User: How can a binder cover the exposed nonpolar side chains of a sheet and a nearby tryptophan while satisfying the polar and acidic groups around them? That is the problem this site on ubiquitin-conjugating enzyme E2 2 poses for a 67-residue minibinder.

Target: MSTSARRRLMRDFKRMQTDAPAGVSASPVSDNIMTWNAVILGPEDTPFEDGTFRLVIQFDEQYPNKPPGVKFISKMFHPNVYASGDLCLDILQNRWSPTYDVAAILTSIQSSLLNDPNNSSPANAEAAQLHKDNRQEYIRRVKETVEASWAL

Starting binder: SRRRRDDDDELEDLLELDDEDMERRIKRILQSGNGQLFLRLFEEFIGNPRGREVLRKVIREYRRENQ

Predicted complex (target, then binder):
């Protein structure tokens, strides 16, 4: 039996199987199309470069009318990512559009969130402070998470 | 299911190959545009120290070549 959310997720699945954007990958967990694992490669020319960051995406039957929940599983050090792994990104909140799919979500995390940290109203005050006032230490802390992304 | 079986064949015995052959197979997977296959590759390799090292190297080289 298929719902509209599940039919849309099947289209998303096919796109990720045949035409995934560079540097992002995602697939449903075994036999549950409503929960996906994802990996994002850190954008080049940023402190996140060389990192492989894992996420979980949780959908419900209101997708695509409602954005999915998105959470980093990898340890992150980023102004807009909470210690819990939850992230602040406008397209997953007040700027969501039903036209966005899994590929668009992951591309936005890679190319907007990771590439352009926002110090206004931060989810991680320490990361935002260092990003603003001690860029060298910010980079060192981020590189620790890049290395951790390659550990178990 | 036929597509899934073909993907399983692509991943079969990769960690048993020597480094040069392993690198070539990983690069072929990256070039395919098959994000599902890459995710499975990543999940399989991340638990193996040699596999992690080779995968990390190939990803760096692949991204540099496609700039």
């Amino acid at each position: 039996m298929s719902t509209s959310a599940r039919r849309r997720l099947m289209r998303d699945f096919k796109r990720m199987q045949t035409d995934a954007p560079a540097g992002v990958s995602a697939s449903p967990v075994s036999d549950n199309i409503m929960t996906w694992n994802a990996v994002i490669l850190g954008p080049e020319d940023t402190p996140f470069e060389d990192g492989t960051f894992r996420l979980v995406i949780q959908f419900d039957e209101q997708y695509p009318n409602k954005p999915p929940g998105v959470k980093f599983i990898s340890k992150m050090f980023h102004p807009n990512v909470y210690a819990s792994g939850d992230l602040c990104l406008d397209i997953l909140q007040n700027r969501w559009s039903p036209t966005y799919d899994v590929a668009a979500i992951l591309t936005s995390i890679q190319s907007s969130l990771l590439n352009d940290p926002n110090n206004s109203s931060p989810a991680n005050a320490e990361a935002a402070q260092l990003h603003k006032d001690n860029r060298q230490e910010y980079i060192r802390r981020v590189k620790e998470t890049v290395e951790a992304s390659w550990a178990l | 299911s036929r597509r899934r079986r073909d993907d399983d064949d692509e991943l079969e015995d990769l960690l048993e190959l020597d480094d040069e052959d392993m690198e070539r197979r990983i690069k072929r997977i990256l070039q395919s545009g098959n994000g599902q296959l890459f995710l499975r590759l990543f999940e399989e390799f991340i638990g193996n120290p040699r596999g992690r090292e080779v995968l990390r190297k190939v990803i760096r080289e692949y991204r540099r070549e496609n700039q």

Reply: All structures and binding outcomes here are computed, not measured. Each trial makes substitutions in the binder and is compared with the current lead, initially the starting design.

User: What comes of serine 32 to glutamate with glutamate 43 to glutamine?

Reply: Ser32 has no stable target contact, and Glu43 only grazes target Asn37. The pair is predicted to be harmless but brings no gain, so it is not kept. Both positions remain peripheral, which probably explains the tolerance.

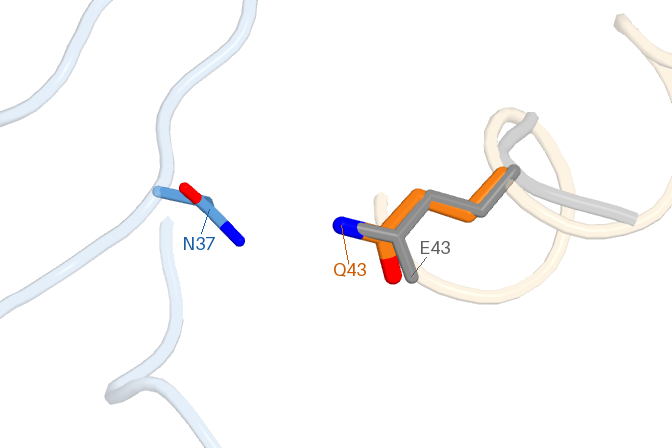
Glutamate 43 to glutamine beside target Asn37, with the old side chain gray, the new orange and the target blue. These views use one predicted model apiece and draw its polar contacts as dashes; some don't hold up in repeat predictions, and the text doesn't count them.

User: And leucine 39 to proline, isoleucine 46 to glutamate and leucine 55 to valine?

Reply: Leu39 rests on the target's sheet at Ala26, Ser27, Asn37 and Val39; the other two meet target Trp150. The predicted loss is large, leaving no reliable binding arrangement. Proline may disrupt the helix, while the others may uncover the tryptophan.

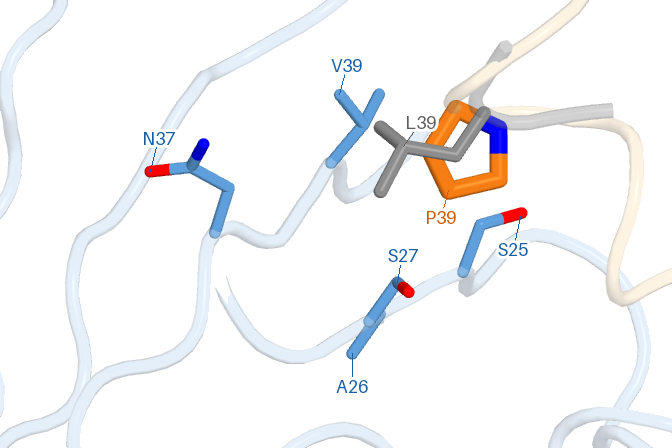
Leucine 39 to proline near target Ala26, Ser27, Asn37 and Val39.

User: What about glycine 35 to glutamine, phenylalanine 38 to alanine and arginine 64 to lysine?

Reply: Gly35 shares a backbone hydrogen bond with target Met16, Phe38 touches target Ser25, and Arg64 brushes target Glu44. The modelled interface deteriorates. Gln35 bonds to the target backbone, but Ala38 hardly reaches Ser25 and binder Ile46 leaves target Trp150. Lost packing may outweigh the new bonding.

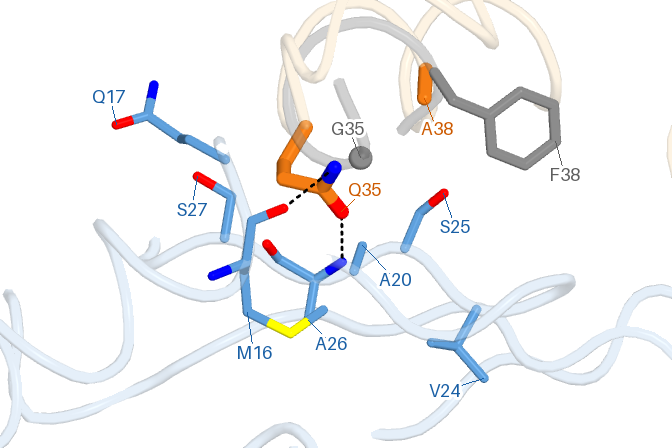
Glycine 35 to glutamine and phenylalanine 38 to alanine near target Met16, Ser25 and Ala26.

User: Arginine 52 to tryptophan, leucine 55 to aspartate and arginine 56 to glutamine?

Reply: All three original residues flank target Trp150, and Arg56 forms salt bridges with target Asp50 and Glu147. This is predicted to be very harmful, with no dependable complex. Removing positive charge and adding aspartate probably suits neither the acids nor the ring.

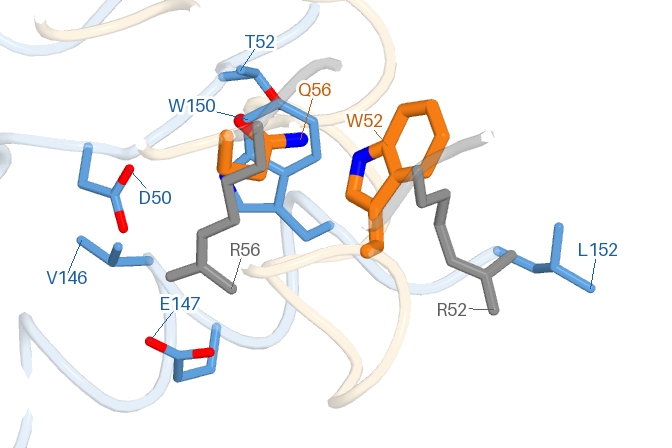
Arginine 52 to tryptophan and arginine 56 to glutamine near target Asp50, Glu147 and Trp150.

User: How do glycine 33 to leucine and arginine 63 to asparagine fare?

Reply: Gly33 skims the target, while Arg63 lies against target Leu41, bonds to the Gly42 backbone and pairs with Glu44. The result is a predicted loss. Leu33 gains contact with target Asp19 and Ala20, but Asn63 seems too short to replace arginine's packing.

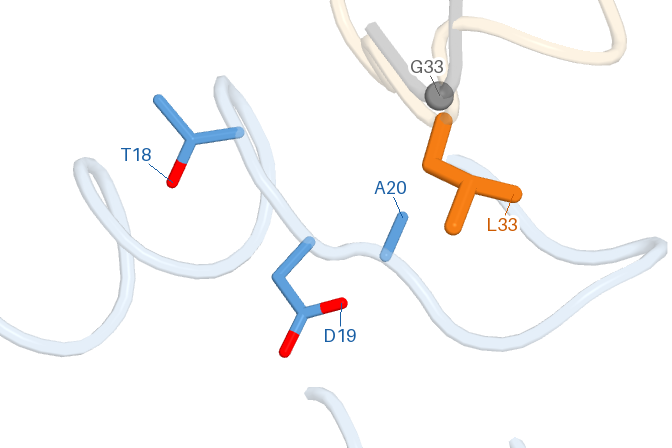
Glycine 33 to leucine near target Asp19 and Ala20.

User: Leucine 39 to alanine, phenylalanine 42 to tyrosine and arginine 56 to tryptophan?

Reply: Leu39 covers the sheet, Phe42 spans target Val39, Thr52, Arg54 and Trp150, and Arg56 pairs with target acids. The modelled interface deteriorates sharply, and the binder's placement becomes uncertain. Reduced sheet coverage and lost salt bridges could both contribute.

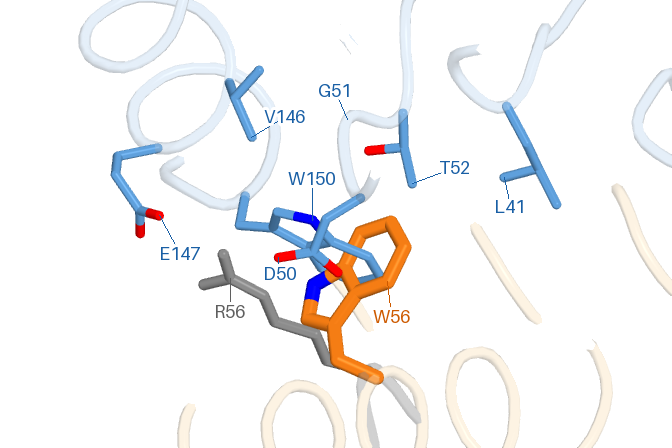
Arginine 56 to tryptophan near target Asp50, Glu147 and Trp150.

User: What of arginine 3 to threonine, asparagine 34 to aspartate and glutamine 67 to arginine?

Reply: Arg3 makes no lasting contact, Asn34 touches target Gln17, and Gln67 hydrogen-bonds to target Glu44. The prediction is essentially unchanged, so the current lead stays. Arg67 forms a salt bridge with that glutamate, perhaps an even trade.

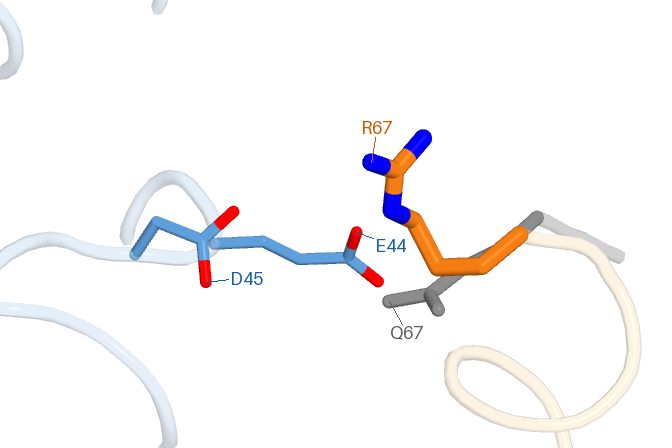
Glutamine 67 to arginine near target Glu44 and Asp45.

User: Glycine 35 to threonine, phenylalanine 38 to tyrosine and arginine 60 to glutamine?

Reply: The originals contact target Met16, Ser25 and Asp50, respectively. The set is predicted to be harmless, though it is not adopted. The binder sits differently, with Tyr38 bonding to target Thr52 and Gln60 meeting target Trp150, possibly offsetting the contacts given up.

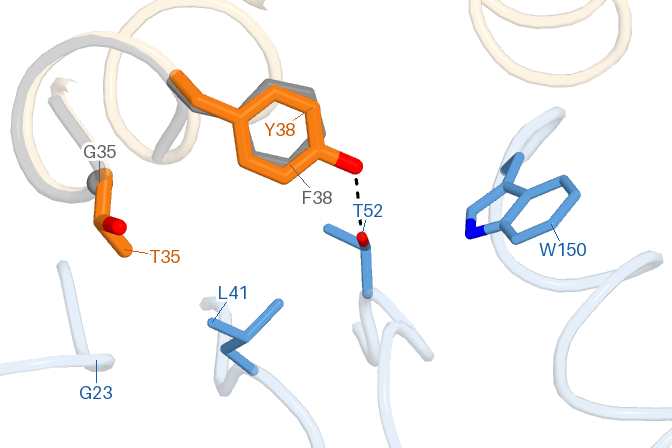
Glycine 35 to threonine and phenylalanine 38 to tyrosine near target Gly23, Leu41 and Thr52.

User: How about phenylalanine 42 to serine with arginine 56 to phenylalanine?

Reply: Both originals touch target Trp150, with Phe42 also on the sheet and Arg56 between target acids. A large predicted loss follows, without a convincing complex. Serine probably leaves a gap, and phenylalanine cannot form salt bridges.

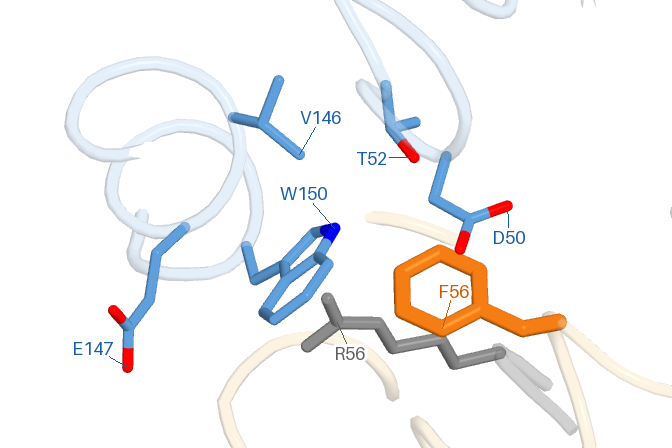
Arginine 56 to phenylalanine near target Asp50, Glu147 and Trp150.

User: Leucine 39 to phenylalanine and arginine 52 to proline?

Reply: Leu39 fits against the sheet and Arg52 against target Trp150. The pair is predicted to be very harmful, and no clear binding mode emerges. The ring may crowd the sheet, or proline may distort its helix.

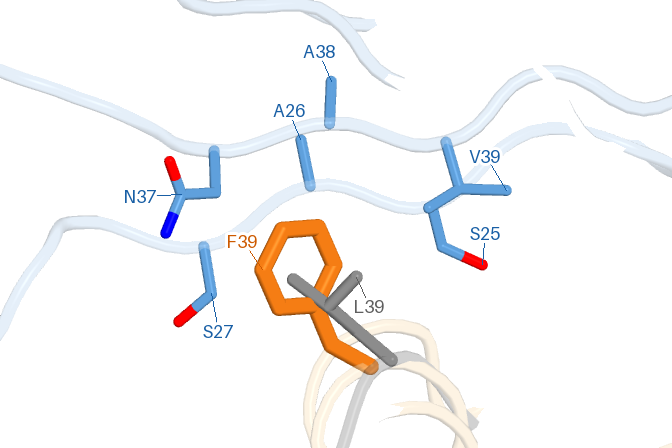
Leucine 39 to phenylalanine near target Ser27, Asn37 and Val39.

User: And asparagine 34 to methionine with leucine 55 to valine?

Reply: Asn34 touches target Gln17, and Leu55 target Trp150. The modelled interface deteriorates severely, leaving no trustworthy contacts to explain why. Valine is shorter and less suited to helices than leucine, but methionine could share the blame.

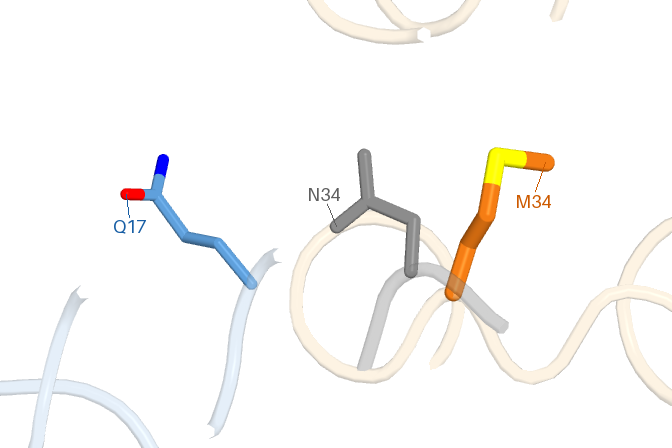
Asparagine 34 to methionine beside target Gln17.

User: Isoleucine 46 to glutamate and arginine 63 to glutamate?

Reply: Ile46 leans on target Trp150, while Arg63 engages target Leu41 and Glu44. The predicted loss is large, with no settled placement. One new carboxylate probably loses hydration beside the ring, and the other may repel target Glu44.

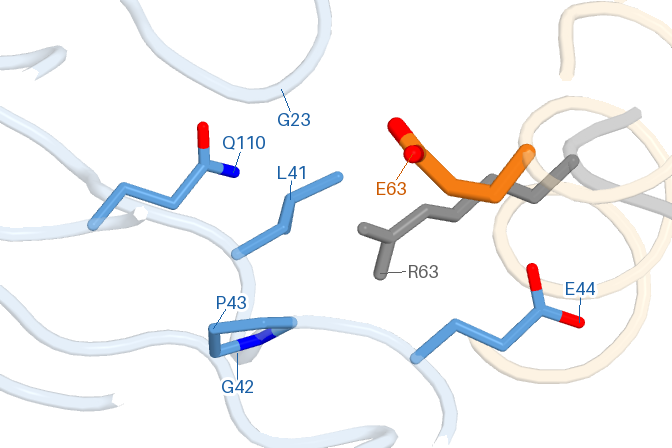
Arginine 63 to glutamate near target Leu41 and Glu44.

User: What follows from isoleucine 59 to threonine, arginine 60 to valine and arginine 63 to lysine?

Reply: Ile59 lightly touches target Leu41 and Trp150, and the arginines pair with target Asp50 and Glu44. This is predicted to be strongly harmful, yielding no reliable complex. Threonine and valine may weaken the helix or its contacts, though the effects cannot be separated.

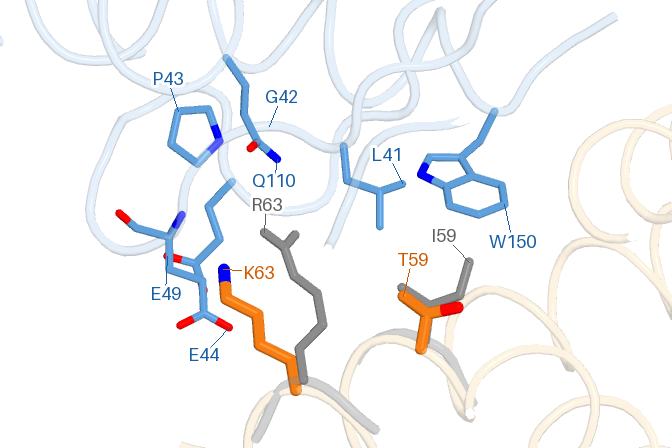
Arginine 63 to lysine and isoleucine 59 to threonine near target Leu41, Glu44 and Trp150.

User: Arginine 60 to histidine and arginine 63 to methionine?

Reply: These arginines make the salt bridges to target Asp50 and Glu44, with Arg63 also against target Leu41. The modelled interface improves, and this becomes the current lead. His60 hydrogen-bonds to target Glu49 and Asp50, and Met63 settles on target Gly23 and Leu41. Binder Arg64 takes over the Glu44 pairing, although binder Arg56 loses its bridge to Asp50. Methionine plausibly suits the nonpolar patch while its neighbours satisfy the acids.

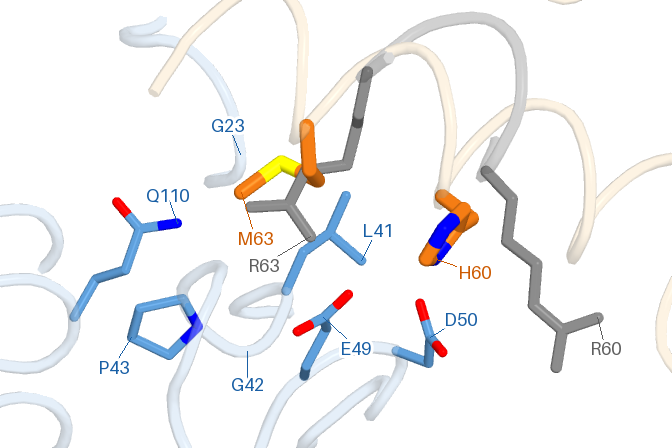
Arginine 60 to histidine and arginine 63 to methionine near target Gly23, Leu41, Glu49 and Asp50.

User: Asparagine 34 to aspartate, phenylalanine 42 to histidine and arginine 52 to lysine?

Reply: In the current lead, Asn34 grazes target Met16 and Gln17, Phe42 covers target Thr52, Arg54 and Trp150, and Arg52 touches that tryptophan. The set is predicted to be helpful and is carried forward. Asp34 hydrogen-bonds to target Ser27, His42 to target Thr52 and the Ser149 backbone, and Lys52 to the target's Trp150 backbone. The gain may come from adding polar bonds while keeping the tryptophan covered, but no single substitution can claim it.

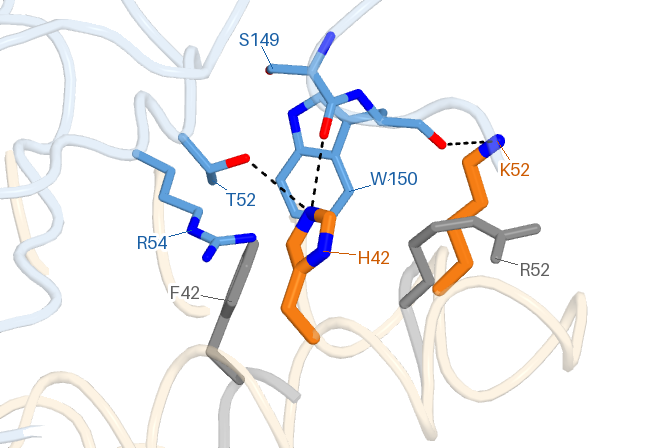
Phenylalanine 42 to histidine and arginine 52 to lysine near target Thr52, Ser149 and Trp150.

User: What about aspartate 7 to isoleucine, leucine 39 to valine and glutamate 43 to glutamine?

Reply: Only Leu39 has steady contacts, now with target Asn37, Val39 and Arg54. There is a predicted loss. The binder's new valine shifts toward target Ser25, Ala26 and Ser27, and binder Asp34 and Gly35 lose their bonds to Ser27. A shorter side chain may seat this stretch differently.

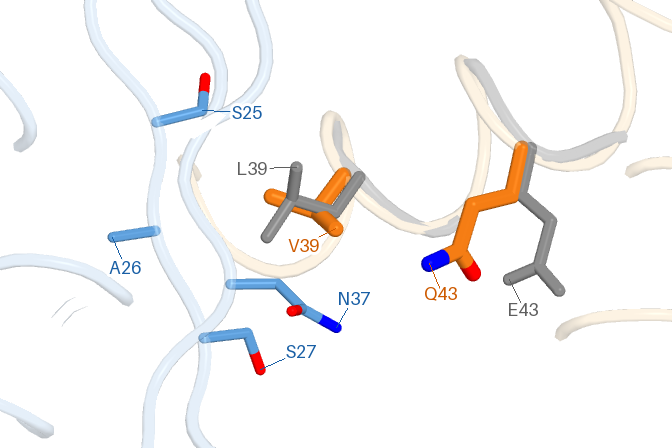
Leucine 39 to valine and glutamate 43 to glutamine near target Ser25, Ser27 and Asn37.

User: Lysine 52 to phenylalanine, arginine 56 to isoleucine and histidine 60 to tyrosine?

Reply: The originals bond to the target's Trp150 backbone, Glu147 and Asp50, respectively. The modelled interface deteriorates greatly, with no credible docked arrangement. Replacing two cations with hydrocarbons probably leaves target oxygens without partners.

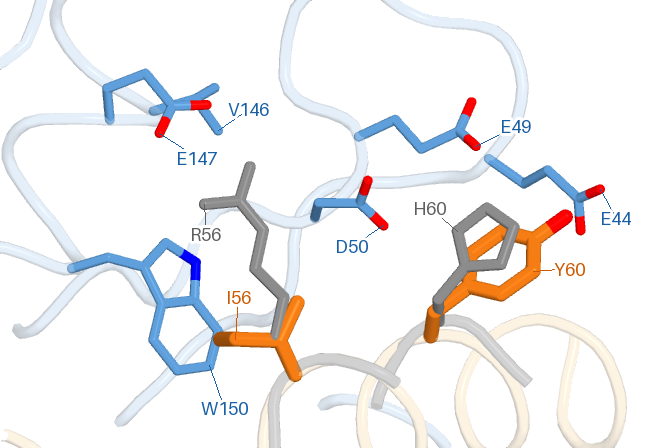
Histidine 60 to tyrosine and arginine 56 to isoleucine near target Asp50, Glu147 and Trp150.

User: Which design comes out best, and what does this target want?

Reply: The best combines asparagine 34 to aspartate, phenylalanine 42 to histidine, arginine 52 to lysine, arginine 60 to histidine and arginine 63 to methionine, for a large predicted gain over the start.

Final binder: SRRRRDDDDELEDLLELDDEDMERRIKRILQSGDGQLFLRLHEEFIGNPRGKEVLRKVIHEYMRENQ

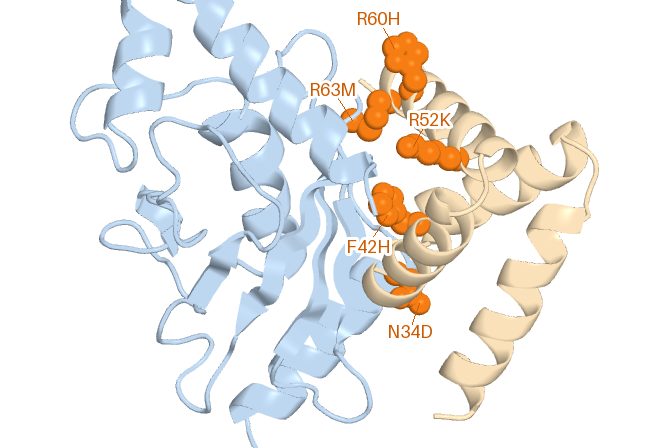
The final complex, with the target pale blue, the binder pale orange and the substituted side chains as orange spheres.

The predictions favor surrounding target Trp150 with nonpolar binder residues Ile46, Leu55 and Ile59, plus the long cations Lys52 and Arg56, the latter paired with target Glu147. On the sheet, they favor a ring at binder position 38, leucine at 39 and methionine at 63. Binder His42 and His60 combine packing with hydrogen bonding, while Asp34 through Gln36 bond to target Ser27.

Because the substitutions come in groups, these individual preferences are inferences. The predictions argue against prolines in the contacting helices, acids beside the target's tryptophan, small side chains at binder positions 39, 42 and 63, and giving up binder Arg56.